# Nanobody mutations at the surface of the protease Prp

The target is the ribosomal processing cysteine protease Prp from Oscillospiraceae, possibly a single domain of it: MICADFFRNEHDRLVGFRITGHAGYADYGEDVCCASVSSAVMLTANTVTEAFKIKADVAVEENEIILRLENDSSEEGDKLILGLLTHLYFLAEEFSGRIKVTVRDN

The starting binder is this nanobody: QVQLQESGGGLVMTGGSLRLSCAVSGRTDEVLIVAWFRQAPGKEREFVSGMLWLVSRTYSADSVKDRFTISRDKTKNTVYLQMNSLKPEDTAVYYCAATDSLRLLLMYRPGFYKYWGQGTQVTVSS

Structure prediction before any mutation:
């Protein structure tokens, strides 16, 4: 099961996320769910840090990907993370029981 | 199921203000978007304003975005539509709607919403 935690500040801005479980590259080629999540997370992280040059702390481990915006007032960072949030809700509908998406207070 | 109940409609003069309320009850943990739609006589329902439930992000139709504000009370399951600088063309039945999906590209479409209130009449007179 993939757990996707999204962090909001007191102004309801998205400031980061933590993806655990099979969030990295899946060890089985037939696991479309893990691949779909990993692809979306990588795209988001690269867009934040490389395309928009938004400063963020990114940690990548075998079963865990963490991104945290350095500036919690970043409008562009908020919108990019919102894109991932809405996409993972869509994937959770498609892969019933495989993805749990949660929004947490920071 | 989710139940929606609108209130706050009425008669108001051009240039006036009105605040609509939408009480959200039932299985509210499934709600991801709440929106306001309106329907004038002889016209189709049109999107007015919407809010993402979990992060309070708001979206409004271009025709109202500088006059109408959607908000919520986080201590209640209530969504508001503050309508300022009202015009006769704002006259319509206003509906509260909700859905359990975050497909933002579909937010403006009435068919995207699973739950609907009964509507509240807003009449703006000259």

The site combines a helical face of the target (Lys79, Leu82, Leu85, Thr86, Tyr89, Phe90, Glu93), strand residues Arg8 and Val103, and loop residues His11, Asp12 and Leu14. Numbering runs sequentially along each chain, without an antibody scheme.

All structures and binding effects here are computed, and none is measured. Each round mutates the incumbent, the best design so far, and is compared with it.

## Round 1: S56N

Binder Ser56, in CDR2, touches and hydrogen-bonds to target Asp12. What does asparagine do here?

Predicted affinity is higher, and S56N enters the incumbent. The hydrogen bond to Asp12 now runs backbone to backbone, and binder Leu102 reaches target Leu85. The gain may owe more to how the loops settle than to the amide itself.

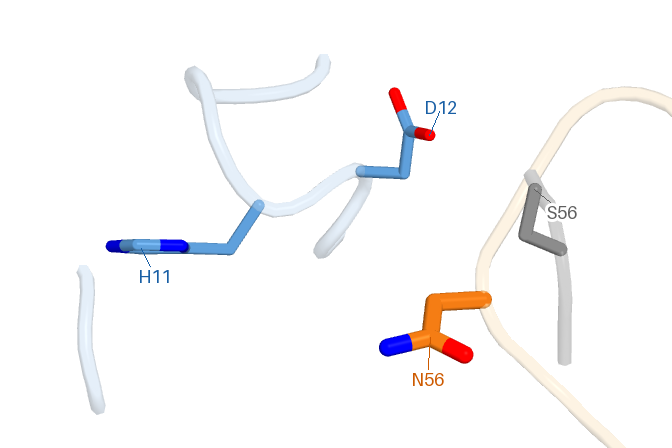
S56N near target His11 and Asp12, with the old side chain gray, the new one orange and target residues blue. Here and below, any dashes link polar atoms that lie close in one sampled model; the discussion ignores those that don't recur across predictions.

## Round 2: L102I

In CDR3, binder Leu102 lies against target Leu85, Thr86 and Tyr89. How does its isomer compare?

Isoleucine lowers predicted affinity and is dropped. It keeps Thr86 and Tyr89 but misses Leu85, while CDR2 loses several contacts, including the backbone bond to Asp12. Branching nearer the backbone probably fits this patch less well.

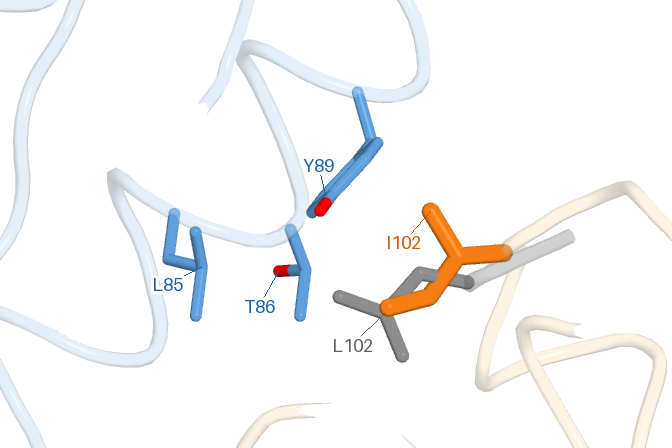
L102I beside target Leu85, Thr86 and Tyr89.

## Round 3: M107I

Binder Met107, in CDR3, has no lasting contact with the target. Does isoleucine make a difference?

Predicted affinity falls, so methionine stays. Isoleucine makes no lasting contact either, and the interface offers no explanation.

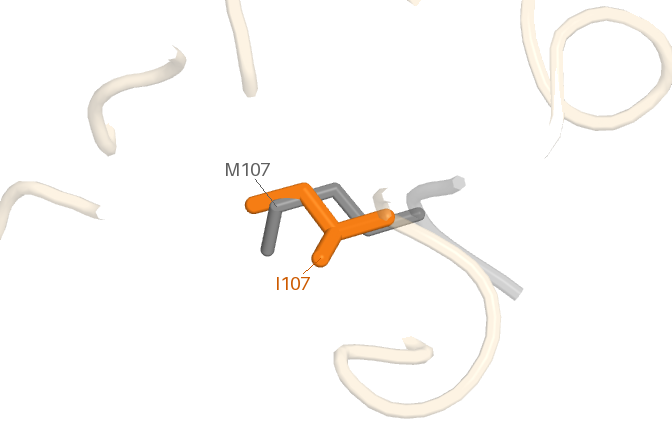
M107I, with no target residue near enough to draw.

## Round 4: L104Q

Binder Leu104, in CDR3, rests against target Thr86. What happens with polar glutamine?

The incumbent stands, because the mutant's predicted affinity is lower. Gln104 keeps the contact and adds a hydrogen bond to Thr86, but binder Asn56 loses its backbone bond to Asp12. The new bond may not repay the cost of taking an amide out of water.

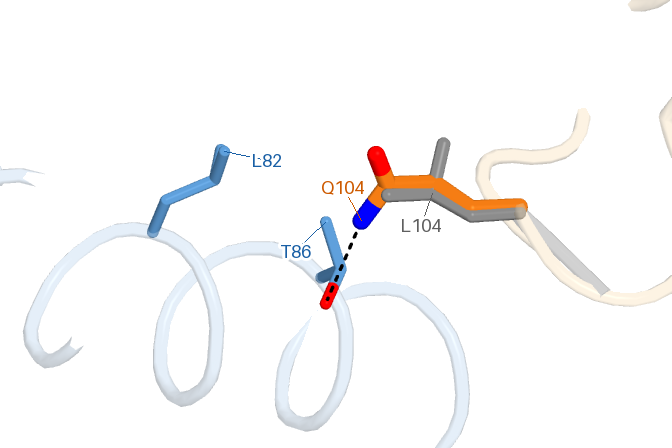
L104Q beside target Leu82 and Thr86.

## Round 5: S101R

Binder Ser101, in CDR3, hydrogen-bonds to target Glu93. What follows from a positive charge here?

Predicted affinity rises, and S101R is carried forward. Arg101 forms a salt bridge with Glu93, while binder Arg103 gives up its bridges to Glu93 and Glu94. Binder Leu104 also reaches target Leu82. Position 101 may be the better place from which to pair with this glutamate.

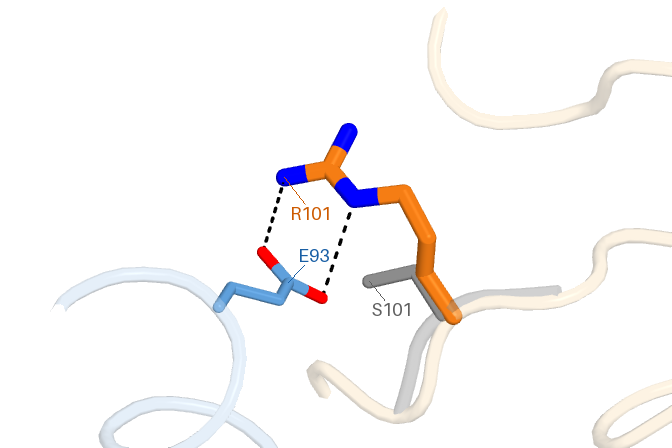
S101R beside target Glu93.

## Round 6: L104Y

Binder Leu104 now touches both Leu82 and Thr86 of the target. How does an aromatic ring fare?

With tyrosine, predicted affinity is lower, and leucine remains. Tyr104 touches only Thr86, and binder Asn56 loses its backbone bond to Asp12. Taken with glutamine, this suggests a preference for a medium-sized aliphatic side chain.

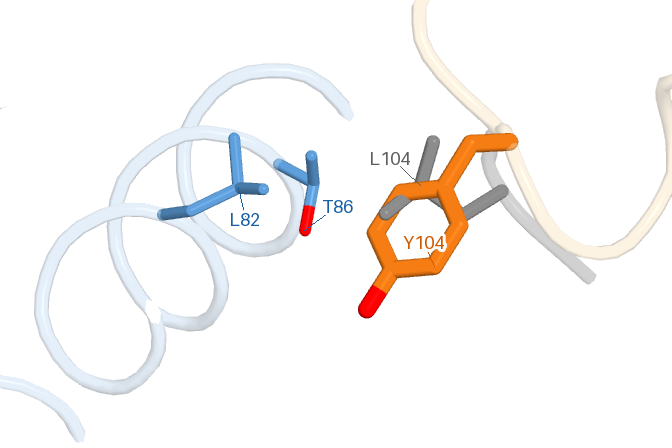
L104Y beside target Leu82 and Thr86.

## Round 7: Y108G

Binder Tyr108, in CDR3, makes no persistent target contact. What if its side chain is removed?

The mutation is discarded for lower predicted affinity. Glycine is also out of contact, yet the Asn56 backbone bond to target Asp12 disappears. The ring may support the binder's loops, and glycine may make them too flexible.

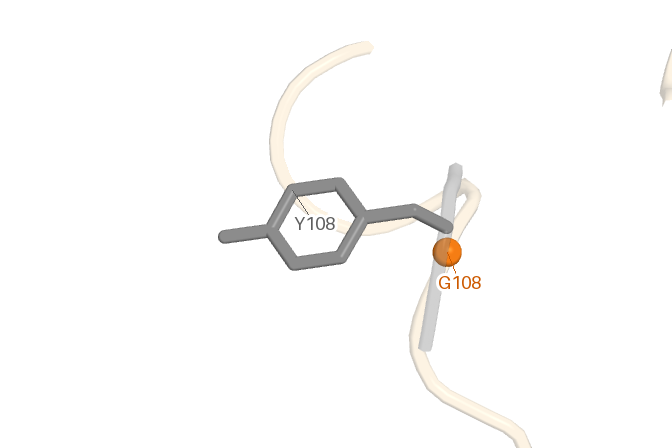
Y108G, with no target residue within drawing range.

## Round 8: R57S

Binder Arg57, in CDR2, forms a salt bridge with target Asp78 and touches Leu82 and the similarly charged Lys79. What does small, neutral serine bring?

It brings higher predicted affinity and joins the incumbent. Ser57 only grazes Lys79 and Leu82, and binder Leu104 loses Leu82, but framework Arg72 gains a salt bridge with target Asp12. That pairing and relief from repulsion by Lys79 plausibly outweigh the lost Asp78 bridge.

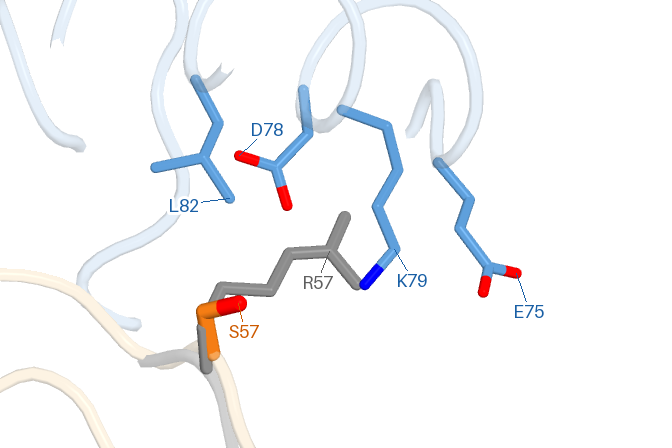
R57S near target Glu75, Asp78, Lys79 and Leu82.

## Round 9: L32P

Binder Leu32, in CDR1, leans on target Tyr89. What is the effect of proline?

Predicted affinity drops, and the incumbent holds. Pro32 has no stable target contact, and both the Arg101 bridge to Glu93 and the Leu102 contact with Leu85 vanish. Proline's short, rigid ring may disturb neighboring CDR3 as well as miss Tyr89.

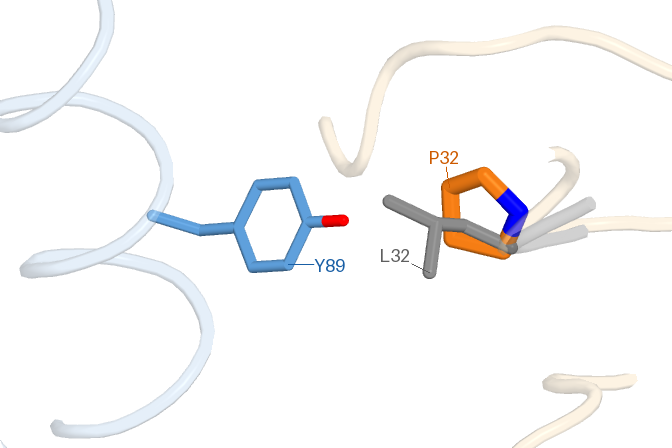
L32P near target Tyr89.

## Round 10: L32V

How does valine compare with binder Leu32 against target Tyr89?

Leucine is retained, as valine gives lower predicted affinity. Val32 still touches Tyr89, so the contacts alone do not explain the loss. The shorter side chain may cover less of the ring.

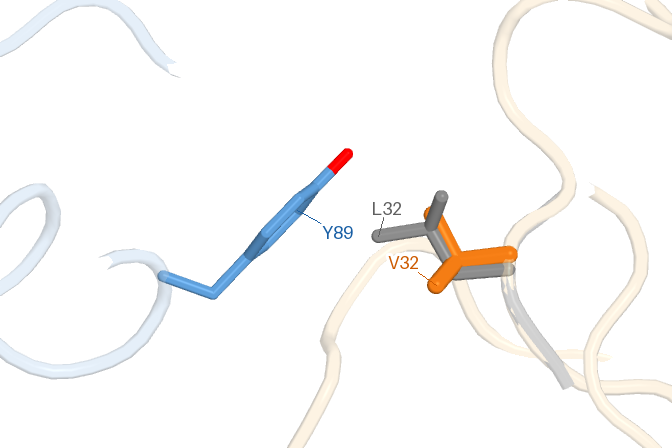
L32V near target Tyr89.

## Round 11: N56S

Binder Asn56 touches target Asp12 and bonds to it backbone to backbone. What does restoring serine do in the present design?

Predicted affinity is about the same, and Asn56 stays. Serine keeps both interactions, and binder Leu104 regains target Leu82. The backbone bond evidently needs no asparagine in this setting, so a mutation's value can depend on the rest of the design.

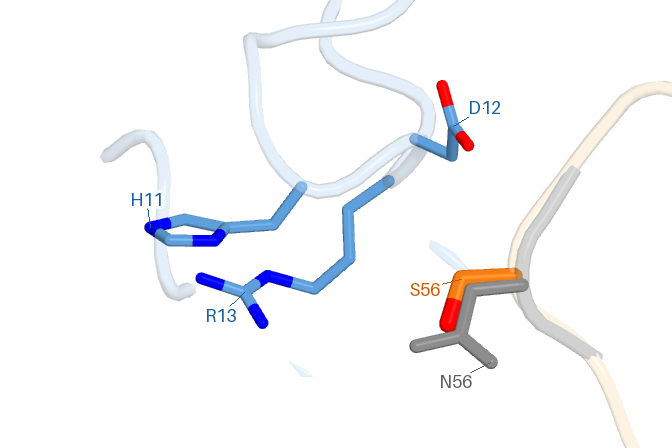
N56S beside target His11, Asp12 and Arg13.

## Round 12: L32A

What happens when binder Leu32, which meets target Tyr89, shrinks to alanine?

The result is lower predicted affinity, and the mutation is set aside. Ala32 no longer holds contact with Tyr89. Proline, valine and alanine together suggest that this position needs leucine's nonpolar reach.

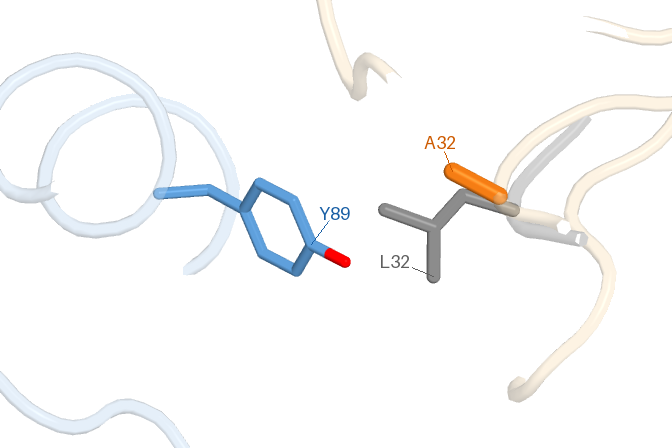
L32A near target Tyr89.

## Round 13: V55F

Binder Val55, in CDR2, sits against target Leu14. What does the larger phenylalanine do?

It lowers predicted affinity, leaving valine in place. Phe55 touches target Arg8, Leu14, Leu82, Leu85 and Val103, but binder Asn56 loses its packing with Asp12, and Leu102 loses Leu85. The ring probably gains its contacts by displacing its neighbors.

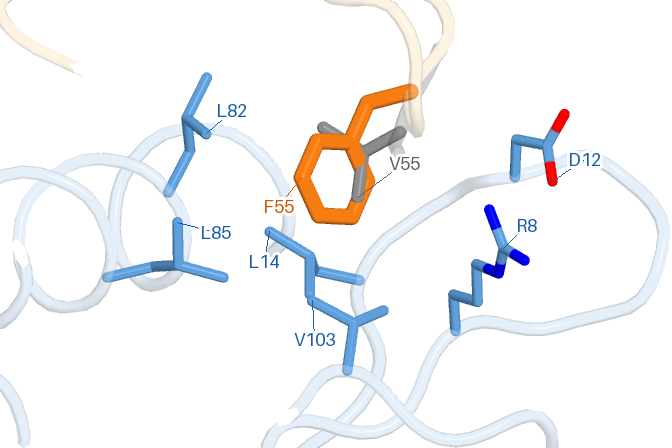
V55F among target Arg8, Asp12, Leu14, Leu82, Leu85 and Val103.

## Round 14: N56I

Binder Asn56 lies against target Asp12, their backbones hydrogen-bonded. How does nonpolar isoleucine behave here?

Predicted affinity hardly moves, and the incumbent is unchanged. Ile56 preserves both interactions and also touches target Arg13. As with serine, the backbone seems to matter more than the side chain.

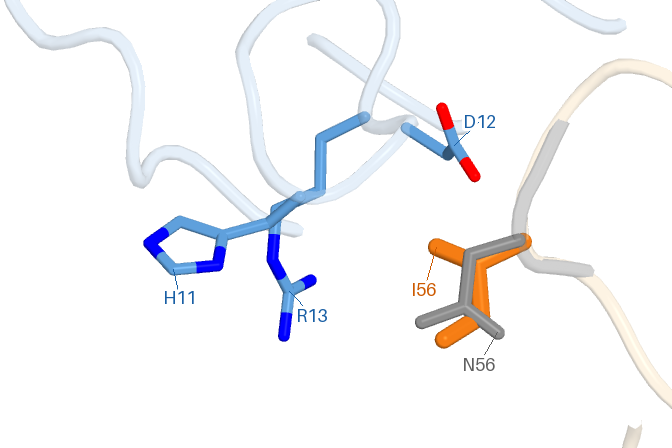
N56I beside target His11, Asp12 and Arg13.

## Round 15: L52R

Binder Leu52, in CDR2, meets target Leu82. What comes of substituting arginine?

Predicted affinity is far lower, and the mutation is rejected. The complex cannot be modelled reliably, so no new contacts can be assigned. A long, charged side chain is probably costly to bury against this nonpolar patch.

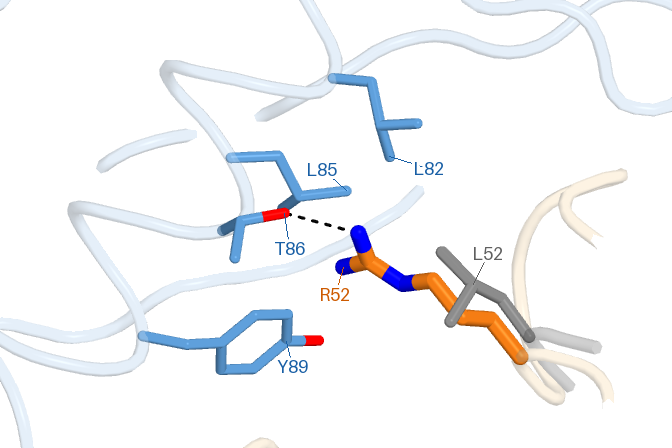
L52R near target Leu82, Leu85, Thr86 and Tyr89.

## Round 16: L52F

How does phenylalanine compare with binder Leu52 against target Leu82?

Predicted affinity is lower, so Leu52 is kept. Phe52 still touches Leu82, and the contacts reveal no cause. Nonpolar character alone seems insufficient, with size or shape likely to matter too.

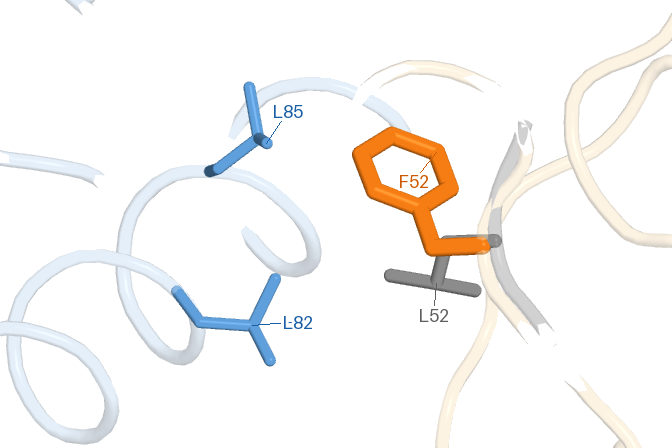
L52F beside target Leu82 and Leu85.

## Round 17: V55I

Binder Val55 touches target Leu14. What does isoleucine's extra carbon change?

Predicted affinity stays roughly level, and valine remains. Ile55 makes the same contact with Leu14. There appears to be room for slight growth, though not for phenylalanine's ring.

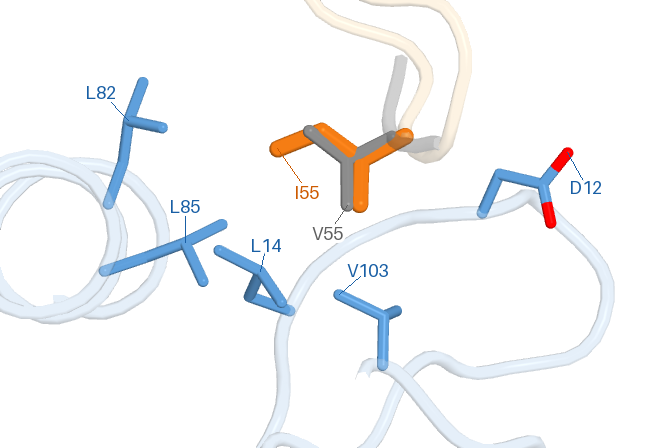
V55I among target Asp12, Leu14, Leu82, Leu85 and Val103.

## The final design and what Prp asks of a binder

The best design carries S56N/R57S/S101R: QVQLQESGGGLVMTGGSLRLSCAVSGRTDEVLIVAWFRQAPGKEREFVSGMLWLVNSTYSADSVKDRFTISRDKTKNTVYLQMNSLKPEDTAVYYCAATDRLRLLLMYRPGFYKYWGQGTQVTVSS

Its predicted affinity is far higher than that of the starting nanobody, and its interface is modelled with moderate confidence.

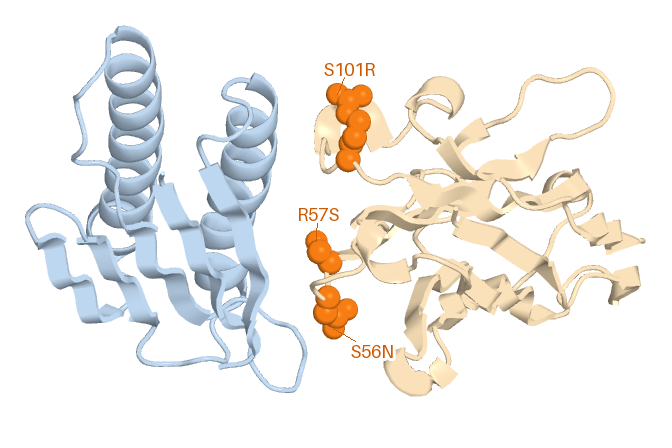
The whole final complex, with the target pale blue, the binder pale orange and side chains that differ from the start as orange spheres.

On the target's helical face, the predictions favor leucines: binder Leu32 against Tyr89, Leu52 against Leu82, Leu102 against Leu85, Thr86 and Tyr89, and Leu104 against Thr86. They also favor arginine at binder position 101 opposite Glu93, and small, neutral serine over arginine at 57, near Lys79.

At the target's loop, valine or isoleucine at binder position 55 suits Leu14. Position 56 bonds to Asp12 through its backbone and, in the final design, accepts asparagine, serine or isoleucine. Other binder contacts go untested by mutation: Arg72 and Lys74 pair with target Asp12, Leu54 meets Arg8 and Val103, and Arg103 touches Phe90.

The predictions argue against charge at binder position 52 above all. They also disfavor aromatic rings at 52, 55 and 104, glutamine at 104, isoleucine at 102 and shorter side chains at 32. Met107 and Tyr108 appear worth keeping, although neither stays in contact with the target.